This lesson follows a nanobody, a small single-domain antibody, as its side chains are exchanged against a bacterial DUF1499 domain-containing protein.

Target sequence: MVSSGSGAGVEGLGATENKLAPCPNSPNCVSTQSEAKRHAMEPLPYLQTREASKERILSILKGMRRMEIVTLTESTIHVKFRTALWKFVDDVEFLFDDRTRAVHFRSASRVGYYDFGLNRRRMKEISEKYLEAVEN

Starting nanobody: EVQLVESGGGLVQTGDSLRLSCAASGSDFPILVMAWFRQAPGKQRELVARVNLDGSTAYADFAKVRFTISRDTAKQTVYLQMSSLRPEDTAVYYCAVKDRRGQYWGQGTQVTVSS

Backbone model:
């Protein structure tokens, strides 16, 4: 397991690991890498491969309304969602960690304070759909 | 109870300016977002602009150049300065605010822009 010393990218750390940014102090953020219970969610297990896991996540995201892909890399997905009426933007980021074979994620509103549970509900929905593909 | 009092609507001509005001009262919590929406006949209600507690704003594409939203936090009041008005801006304009409990709407004020 590779340790990390910051919530920013790996630049300026002297280490080669990537991590998702920490959640701010506001309740409109959830993360699989947060220790605070108000933000925490469980990471998802890989399917057979990183690519299969990533393809499954992308398939789910593409079926969701008001979604736009921001960036894709070999080990990350960054998308944004817009709310229908007020046009708030939420960022959803996935990090595919080959070492633990886990899909980490963070979902956060760009502005404001209260999201009325939207970020958690979105990630719960995505997680449930993803886990339907996981065999036990 | 949050109450919203809108003013400033009316009948104007193409090219005129108009300033809408909306004062919010009765909130037990900080007002986090203040906004203007509009609804033209036969169309869905749409965001015109919003202003957040930190002063940051967002505008609809049709409003970016011609309209300016601002808030006076001490007076709990939001404004919409509309310039270079066009007939397609004719609509009922609604004030809206959000606090931690939910969202609240004014009754709307009619803006009519004649040719």
């Amino acid at each position: 397991m590779v340790s990390s010393g910051s919530g920013a990218g790996v630049e300026g750390l002297g280490a080669t690991e990537n991590k998702l940014a920490p959640c701010p102090n506001s309740p409109n953020c959830v993360s699989t890498q947060s220790e605070a219970k108000r933000h925490a969610m469980e990471p998802l297990p890989y399917l057979q491969t990183r690519e299969a896991s990533k393809e499954r996540i992308l398939s789910i995201l593409k079926g969701m309304r008001r979604m736009e892909i921001v960036t894709l890399t070999e080990s990350t997905i960054h998308v944004k969602f817009r709310t229908a009426l007020w046009k708030f933007v939420d960022d959803v980021e996935f990090l595919f960690d080959d070492r633990t074979r886990a899909v980490h994620f963070r979902s956060a509103s760009r502005v404001g304070y209260y999201d009325f549970g939207l970020n958690r509900r979105r990630m719960k929905e995505i997680s449930e759909k993803y886990l339907e593909a996981v065999e036990n | 109870e949050v109450q919203l009092v809108e003013s400033g609507g009316g009948l104007v001509q193409t090219g005129d300016s108009l300033r809408l005001s909306c004062a919010a009262s009765g909130s037990d919590f900080p007002i986090l977002v203040m906004a203007w929406f509009r609804q033209a006949p036969g169309k869905q209600r749409e965001l015109v602009a919003r202003v957040n507690l930190d002063g940051s704003t967002a505008y609809a594409d049709f409003a970016k150049v011609r309209f300016t939203i601002s808030r006076d936090t001490a007076k709990q009041t939001v404004y919409l300065q509309m310039s270079s008005l066009r007939p397609e801006d004719t609509a009922v304009y609604y004030c809206a605010v959000k606090d931690r409990r939910g969202q609240y709407w004014g009754q709307g004020t009619q803006v009519t822009v004649s040719s």

Residues are numbered sequentially along each chain shown, not by an antibody scheme. Every structure and every binding result here is computed; none has been measured.

The site on the target is largely aromatic. Leu85, Trp86, Lys87 and Phe88 form one side, with Arg82 nearby, and the loop residues Val111, Gly112, Tyr113, Tyr114 and Phe116 form the other. On the starting binder, Val33, Ala35, Phe37, Ala96, Lys98 and Gln103 all pack against the target's Trp86. Arg50 hydrogen-bonds through its side chain to the backbone of the target's Trp86 and Lys87. Leu32 and Arg100 rest on the target's Tyr114.

Each problem below puts a variant against the working design, which is the best one so far. Try to answer before reading on.

## Positions 52 and 100

Problem: Is the binder worse after N52M + R100E, in CDR2 and CDR3, than the working design is?

Solution: No, it is predicted to bind about the same, so the starting design stays. Asn52 barely meets the target's Phe88 and Val111, while Met52 packs on Phe88. Arg100 and Glu100 both pack on the target's Tyr114. Methionine's larger nonpolar side chain probably explains the new contact, but no predicted gain comes with it in this pairing.

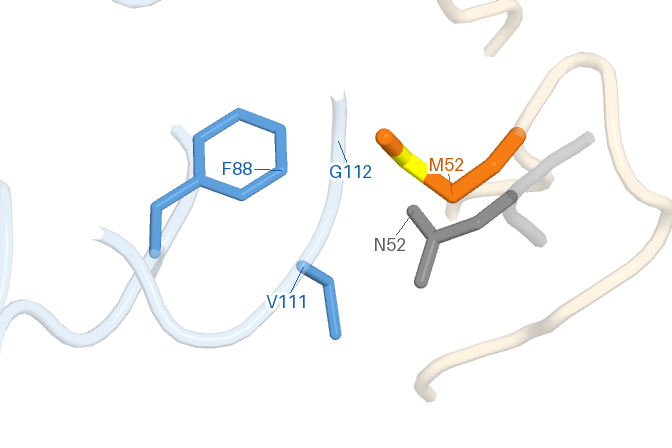
Binder swap N52M near the target's Phe88, Val111 and Gly112, with the old side chain gray, the new one orange and the target's residues blue. The close-ups each come from a single predicted structure, whose polar contacts are dashed; the text counts only contacts that most of the models share.

## Positions 32 and 50

Problem: Suppose someone swapped in L32Q + R50V, in CDR1 and CDR2. Would that be an upgrade for binding?

Solution: No, a large predicted downgrade, and the swaps are dropped. The model finds no pose it trusts for this variant. In the working design, Leu32 packs on the target's Tyr114, and Arg50 packs on Phe88 and hydrogen-bonds to the backbone of Trp86 and Lys87. A valine side chain cannot hydrogen-bond, which likely hurts, though the leucine swap may share the blame.

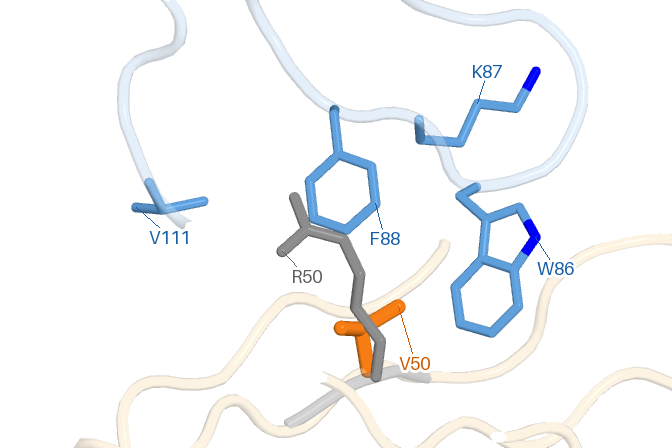
Binder swap R50V, laid onto the earlier design's pose, near the target's Trp86, Lys87, Phe88 and Val111.

## Positions 50 and 52

Problem: Would you kindly say whether the R50K + N52D variant, with both swaps in CDR2, is a gain or a loss for binding?

Solution: Seemingly a loss, and a large one by prediction; the working design is unchanged. Again no reliable pose emerges, so the new contacts are unknown. At stake are Arg50's hydrogen bonds to the target backbone and Asn52's faint touch on Phe88 and Val111. Lysine keeps the positive charge of arginine, so charge alone is apparently not enough to rescue this pair.

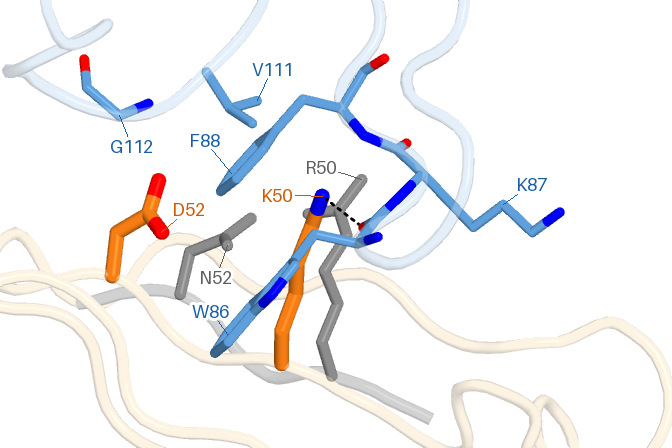
Binder swaps R50K and N52D near the target's Trp86, Lys87, Phe88, Val111 and Gly112.

## Positions 50 and 96

Problem: Does R50K + A96L, in CDR2 and CDR3, leave a worse binder than the working design?

Solution: Yes, it is predicted to bind far worse, and neither swap is kept. The model cannot place this variant with confidence. Arg50 had its hydrogen bonds to the backbone of the target's Trp86 and Lys87, and Ala96 packed on Trp86. Leucine is bulkier than alanine, so crowding against Trp86 is a possible cause, but the lysine came along too.

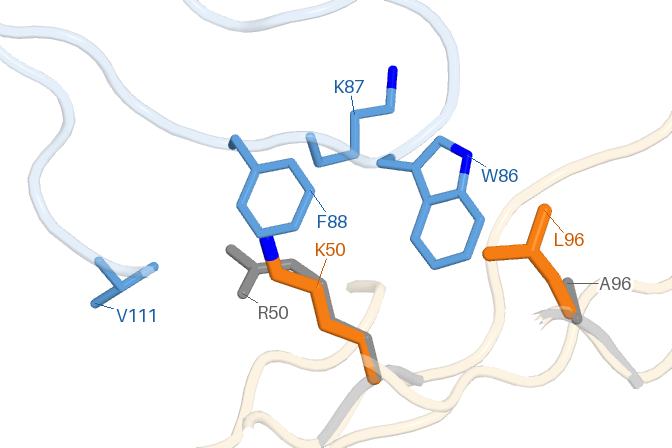
Binder swap R50K, laid onto the earlier design's pose, near the target's Trp86, Lys87, Phe88 and Val111.

## Positions 33 and 97

Problem: Suppose V33I + V97A were swapped in, in CDR1 and CDR3. Would that be an upgrade?

Solution: No, a predicted downgrade, so both valines stay. The contacts do not show why. Ile33 packs on the target's Trp86 and Phe88 just as Val33 does, and residue 97 only grazes Trp86 before and after. Asn52 even picks up packing on the target's Val111.

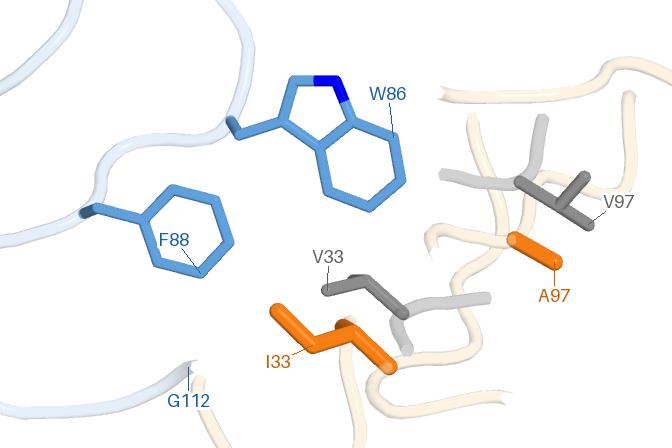
Binder swaps V33I and V97A near the target's Trp86, Phe88 and Gly112.

## Positions 33 and 56

Problem: Is the V33A + S56R variant, changed in CDR1 and CDR2, a gain or a loss for binding, in your view?

Solution: Seemingly neither; the prediction is a wash, and the working design stands. Ala33 keeps Phe88 of the target but loses Trp86, as might be expected of a smaller side chain. Arg56 makes only slight contact with the target's Arg110 and Val111, where Ser56 grazed Val111. Elsewhere, Leu32 trades the target's Tyr114 for Gly112, Arg50 adds packing on Trp86, and Arg100 adds Tyr113.

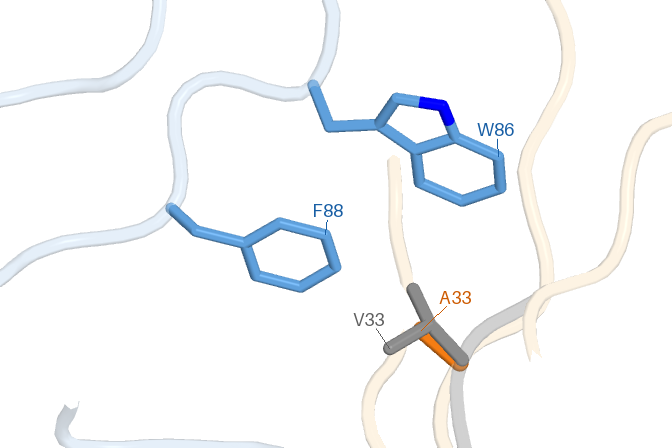
Binder swap V33A, with the old binder laid onto the new pose, near the target's Trp86 and Phe88.

## Positions 32 and 56

Problem: Is the binder worse after L32D + S56Y, in CDR1 and CDR2, than the working design is?

Solution: No, it is predicted to bind better, and both swaps are carried forward. Leu32 only packed on the target's Tyr114. Asp32 packs on Tyr113 and Tyr114, and its side chain hydrogen-bonds to the backbone of Tyr113. Ser56 grazed the target's Val111; Tyr56 packs on it. Aspartate's ability to hydrogen-bond, which leucine lacks, probably helps, but the two swaps are not separated.

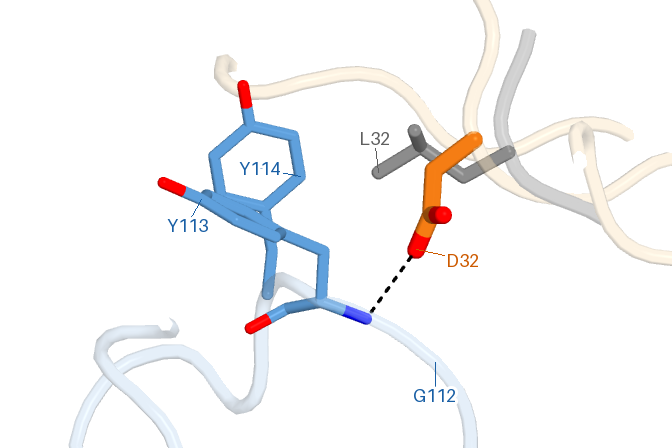
Binder swap L32D near the target's Gly112, Tyr113 and Tyr114.

## Positions 100 and 103

Problem: Suppose someone swapped in R100F + Q103W, both in CDR3. Would that be an upgrade for binding?

Solution: No, a large predicted downgrade, and the working design keeps its own residues. The variant yields no dependable pose. Before the swaps, Arg100 packed on the target's Tyr114, and Gln103 both packed on and hydrogen-bonded to Trp86. Tryptophan is much larger than glutamine and may not fit beside the target's Trp86, though Phe100 could be at fault instead.

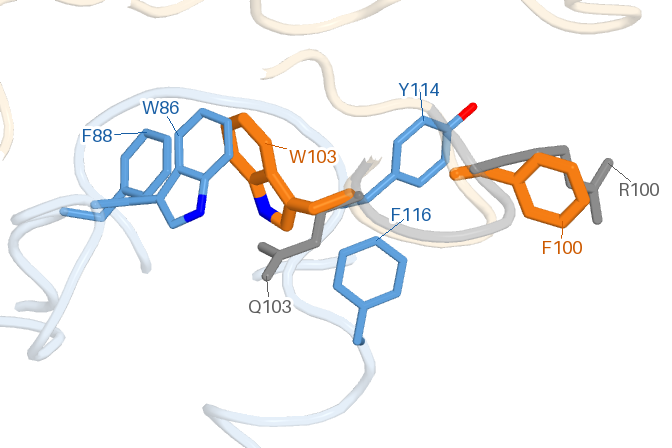
Binder swaps R100F and Q103W, laid onto the earlier design's pose, near the target's Trp86, Phe88, Tyr114 and Phe116.

## Positions 58 and 103

Problem: Would you call the A58Y + Q103E variant, changed in CDR2 and CDR3, a gain or a loss for binding?

Solution: Seemingly a gain, by prediction, and both swaps join the working design. Ala58 had no steady contact with the target; Tyr58 packs on Lys87, very likely because its side chain is so much larger. Glu103 keeps the packing and hydrogen bond to the target's Trp86 that Gln103 had. Framework residue Leu47, already on Lys87, now packs on Trp86 as well. Which swap matters more is not settled.

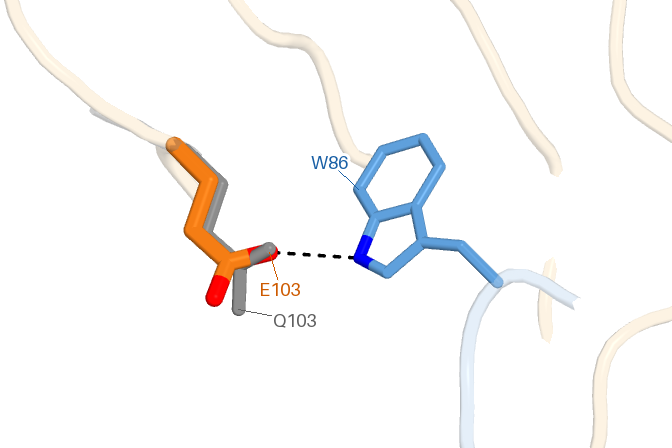
Binder swap Q103E near the target's Trp86.

## Positions 58 and 97

Problem: Does Y58K + V97T, in CDR2 and CDR3, make a worse binder than the working design?

Solution: Yes, it is predicted to bind worse, so Tyr58 and Val97 stay. Tyr58 packed on the target's Lys87. Lys58 loses that contact and sits close to the target's Arg82, where two positive charges should repel. Residue 97 grazes Trp86 either way, and Leu47 loses its packing on Trp86.

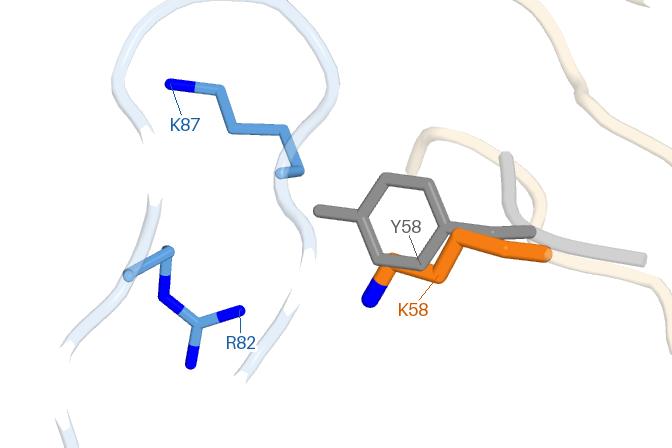
Binder swap Y58K near the target's Arg82 and Lys87.

## Positions 33 and 101

Problem: Suppose V33S + R101Q were swapped in, in CDR1 and CDR3. Would binding be upgraded?

Solution: No, a downgrade by prediction, and neither swap is kept. Val33 packed on the target's Trp86 and Phe88; Ser33 holds only Trp86. Residue 101 brushes the target's Phe116 before and after. Arg50 gains packing on Trp86 and Lys98 gains Phe88, yet the prediction still falls. Serine is polar, which probably suits this aromatic patch less well than valine.

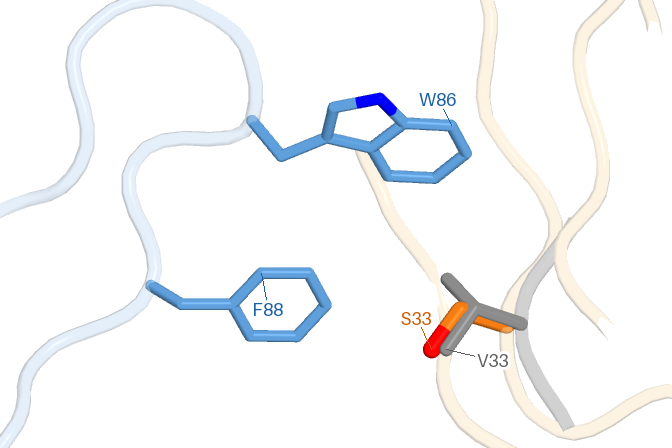
Binder swap V33S near the target's Trp86 and Phe88.

## Positions 32 and 35

Problem: Is the D32G + A35I variant, with both swaps in CDR1, a gain or a loss for binding, would you say?

Solution: Seemingly a loss, with a large predicted drop, so the working design holds. No trustworthy pose comes back. Asp32 had packed on the target's Gly112, Tyr113 and Tyr114 and hydrogen-bonded to the backbone of Tyr113, while Ala35 packed on Trp86. Glycine has no side chain to replace the aspartate's bond, a likely cost, but the larger Ile35 may also do harm.

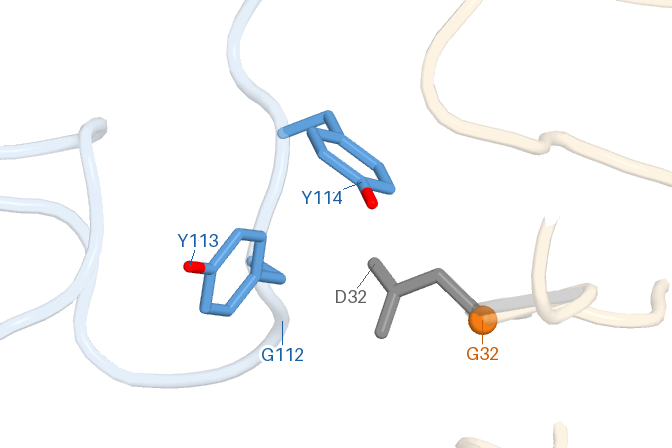
Binder swap D32G, laid onto the earlier design's pose, near the target's Gly112, Tyr113 and Tyr114.

## Positions 58 and 100

Problem: Is the binder worse after Y58N + R100D, in CDR2 and CDR3, than the working design is?

Solution: Yes, it is predicted to bind far worse, and both swaps are dropped. Asn58 has no steady contact where Tyr58 packed on the target's Lys87, plausibly because it is smaller. Asp100 still packs on Tyr114, as Arg100 did. Asp32 loses its packing on Tyr114, and Leu47 loses Trp86. These losses fit the direction of the result, but don't show which swap weighs more.

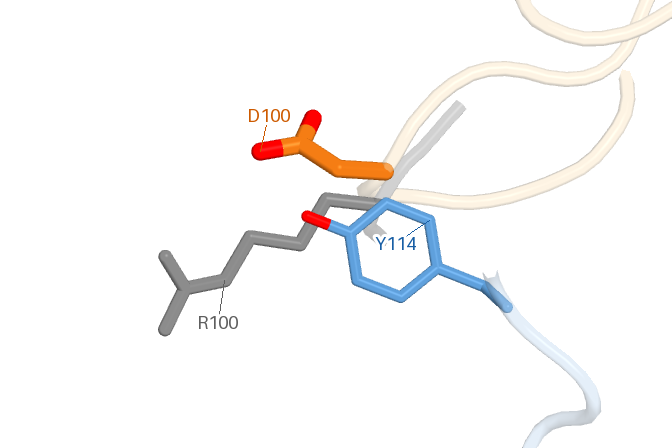
Binder swap R100D near the target's Tyr114.

## Positions 52 and 98

Problem: Suppose someone swapped in N52M + K98R, in CDR2 and CDR3. Would that be an upgrade for binding?

Solution: Yes, a predicted upgrade, and both swaps are carried forward. Asn52 barely met the target's Phe88, Val111 and Gly112; Met52 packs on Phe88 and Val111, a natural match between nonpolar side chains. Arg98 packs on Trp86 and Phe116, exactly as Lys98 did. The visible change is therefore at 52, although the arginine may contribute in ways the contacts do not show.

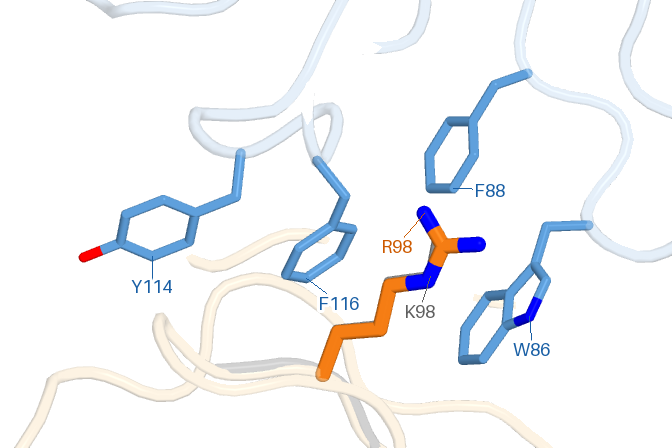
Binder swap K98R near the target's Trp86, Phe88, Tyr114 and Phe116.

## Positions 56 and 103

Problem: Would you take the Y56S + E103M variant, changed in CDR2 and CDR3, for a gain or a loss?

Solution: Seemingly a loss, by prediction, and the working design is unchanged. Ser56 only skims the target's Val111, on which Tyr56 packed. Met103 packs on Leu85 and Trp86 but gives up the hydrogen bond to Trp86, since its side chain is nonpolar. Asp32 loses Gly112, Tyr113 and its bond to the Tyr113 backbone. Arg98 gains packing on Phe88 and a hydrogen bond to the Tyr114 backbone, seemingly too little to compensate.

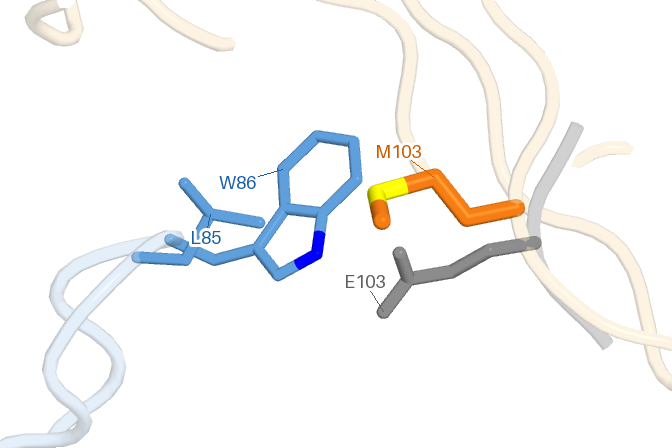
Binder swap E103M near the target's Leu85 and Trp86.

## Positions 52 and 97

Problem: Does M52R + V97I, in CDR2 and CDR3, leave a worse binder than the working design?

Solution: Yes, it is predicted to bind far worse, so Met52 and Val97 remain. Met52 packed on the target's Phe88 and Val111; Arg52 just skims Val111 and Gly112. A charged side chain is probably a poor replacement for a nonpolar one here. Residue 97 still only grazes Trp86. Asp32 loses Gly112 and Tyr113, Leu47 loses Trp86, and Arg98 gains Phe88.

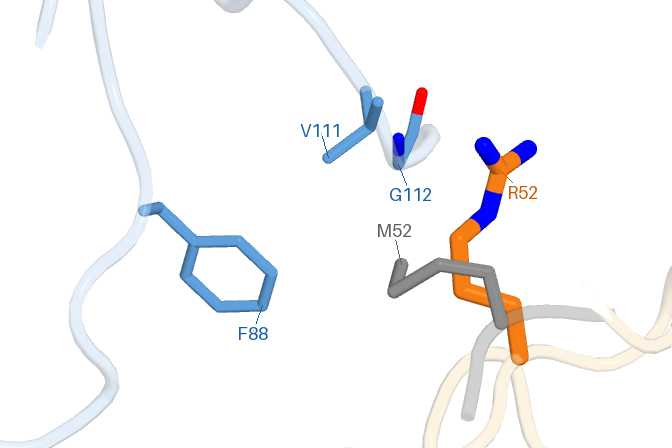
Binder swap M52R near the target's Phe88, Val111 and Gly112.

## Positions 96 and 102

Problem: Suppose A96R + G102D were swapped in, both in CDR3. Would that be an upgrade?

Solution: No, a large predicted downgrade, and neither swap is kept. The model has no convincing pose to offer. Ala96 had packed on the target's Trp86, and Gly102 had just touched Phe116. Arginine is far larger than alanine, so it may not fit against Trp86, but Asp102 cannot be ruled out as the cause.

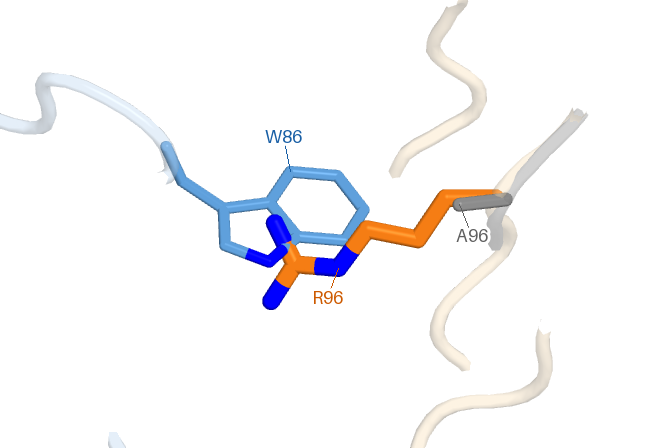
Binder swap A96R, laid onto the earlier design's pose, near the target's Trp86.

## Positions 58 and 98

Problem: Is the Y58G + R98K variant, changed in CDR2 and CDR3, a gain or a loss for binding, in your view?

Solution: Seemingly a loss, by prediction, so Tyr58 and Arg98 stay. Gly58 has no side chain with which to hold the target's Lys87, the likeliest reason for the lost contact there. Lys98 keeps Trp86 but drops Phe116, and Leu47 loses its packing on Trp86. Both positions give something up, so the loss cannot be pinned on one.

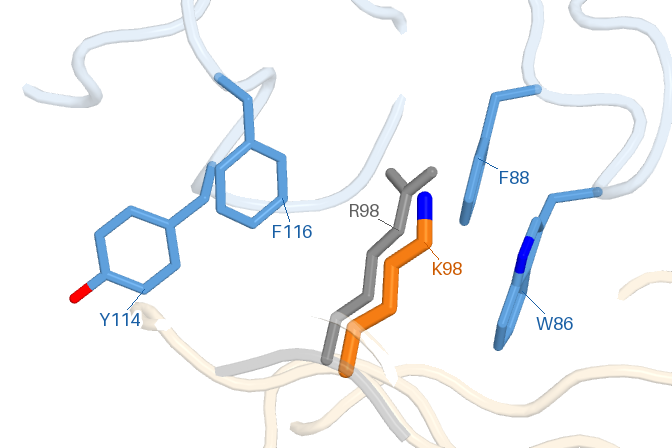
Binder swap R98K near the target's Trp86, Phe88, Tyr114 and Phe116.

## The final design

The best design overall is the working design as it now stands, carrying L32D + N52M + S56Y + A58Y + K98R + Q103E. It is predicted to bind far better than the starting nanobody.

Final nanobody: EVQLVESGGGLVQTGDSLRLSCAASGSDFPIDVMAWFRQAPGKQRELVARVMLDGYTYYADFAKVRFTISRDTAKQTVYLQMSSLRPEDTAVYYCAVRDRRGEYWGQGTQVTVSS

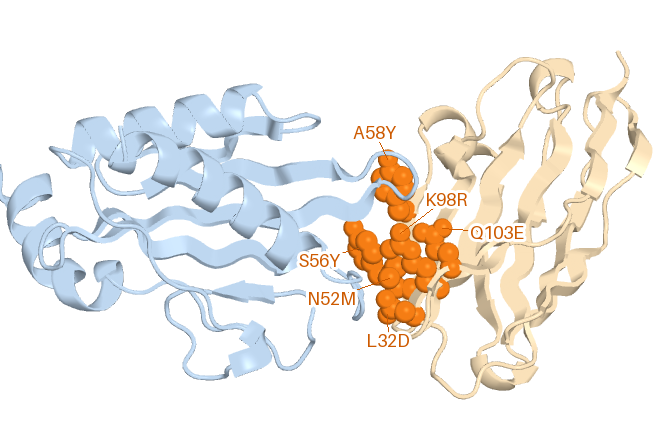
The whole final complex, with the target pale blue, the binder pale orange, and the side chains that differ from the start as orange spheres.

## What this target wants from a binder

The predictions favor a binder that surrounds the target's Trp86 with snug packing and reaches out to the neighboring loop. Since every variant carried two swaps, these lessons are leanings, not proofs.

Keep Arg50, which hydrogen-bonds to the target's backbone: valine and lysine there appear only in variants predicted far worse. At 32, favor aspartate, which bonds to the loop's backbone; glutamine and glycine both sit in failed pairs.

Keep 35 and 96 small. Every larger residue tried there came with a steep predicted loss. Valine suits 33; alanine came out even in its pair, while isoleucine and serine came out worse.

In CDR2, favor nonpolar methionine at 52 over aspartate or arginine, and tyrosine at 56 to cover the target's Val111. Tyrosine at 58 has the steadiest support: lysine, asparagine and glycine each lose the contact with the target's Lys87, and each pair is predicted worse.

In CDR3, position 103 wants a side chain that hydrogen-bonds to Trp86 without great bulk, as glutamine and glutamate do. Arginine is favored at 98 and is the safe choice at 100, where glutamate came out even but aspartate and phenylalanine sat in far worse pairs. Leave Val97 alone too, though its faint contacts don't explain why.

Above all, avoid bulk against Trp86 at 35 and 96, added positive charge near the target's Arg82, and the loss of Arg50.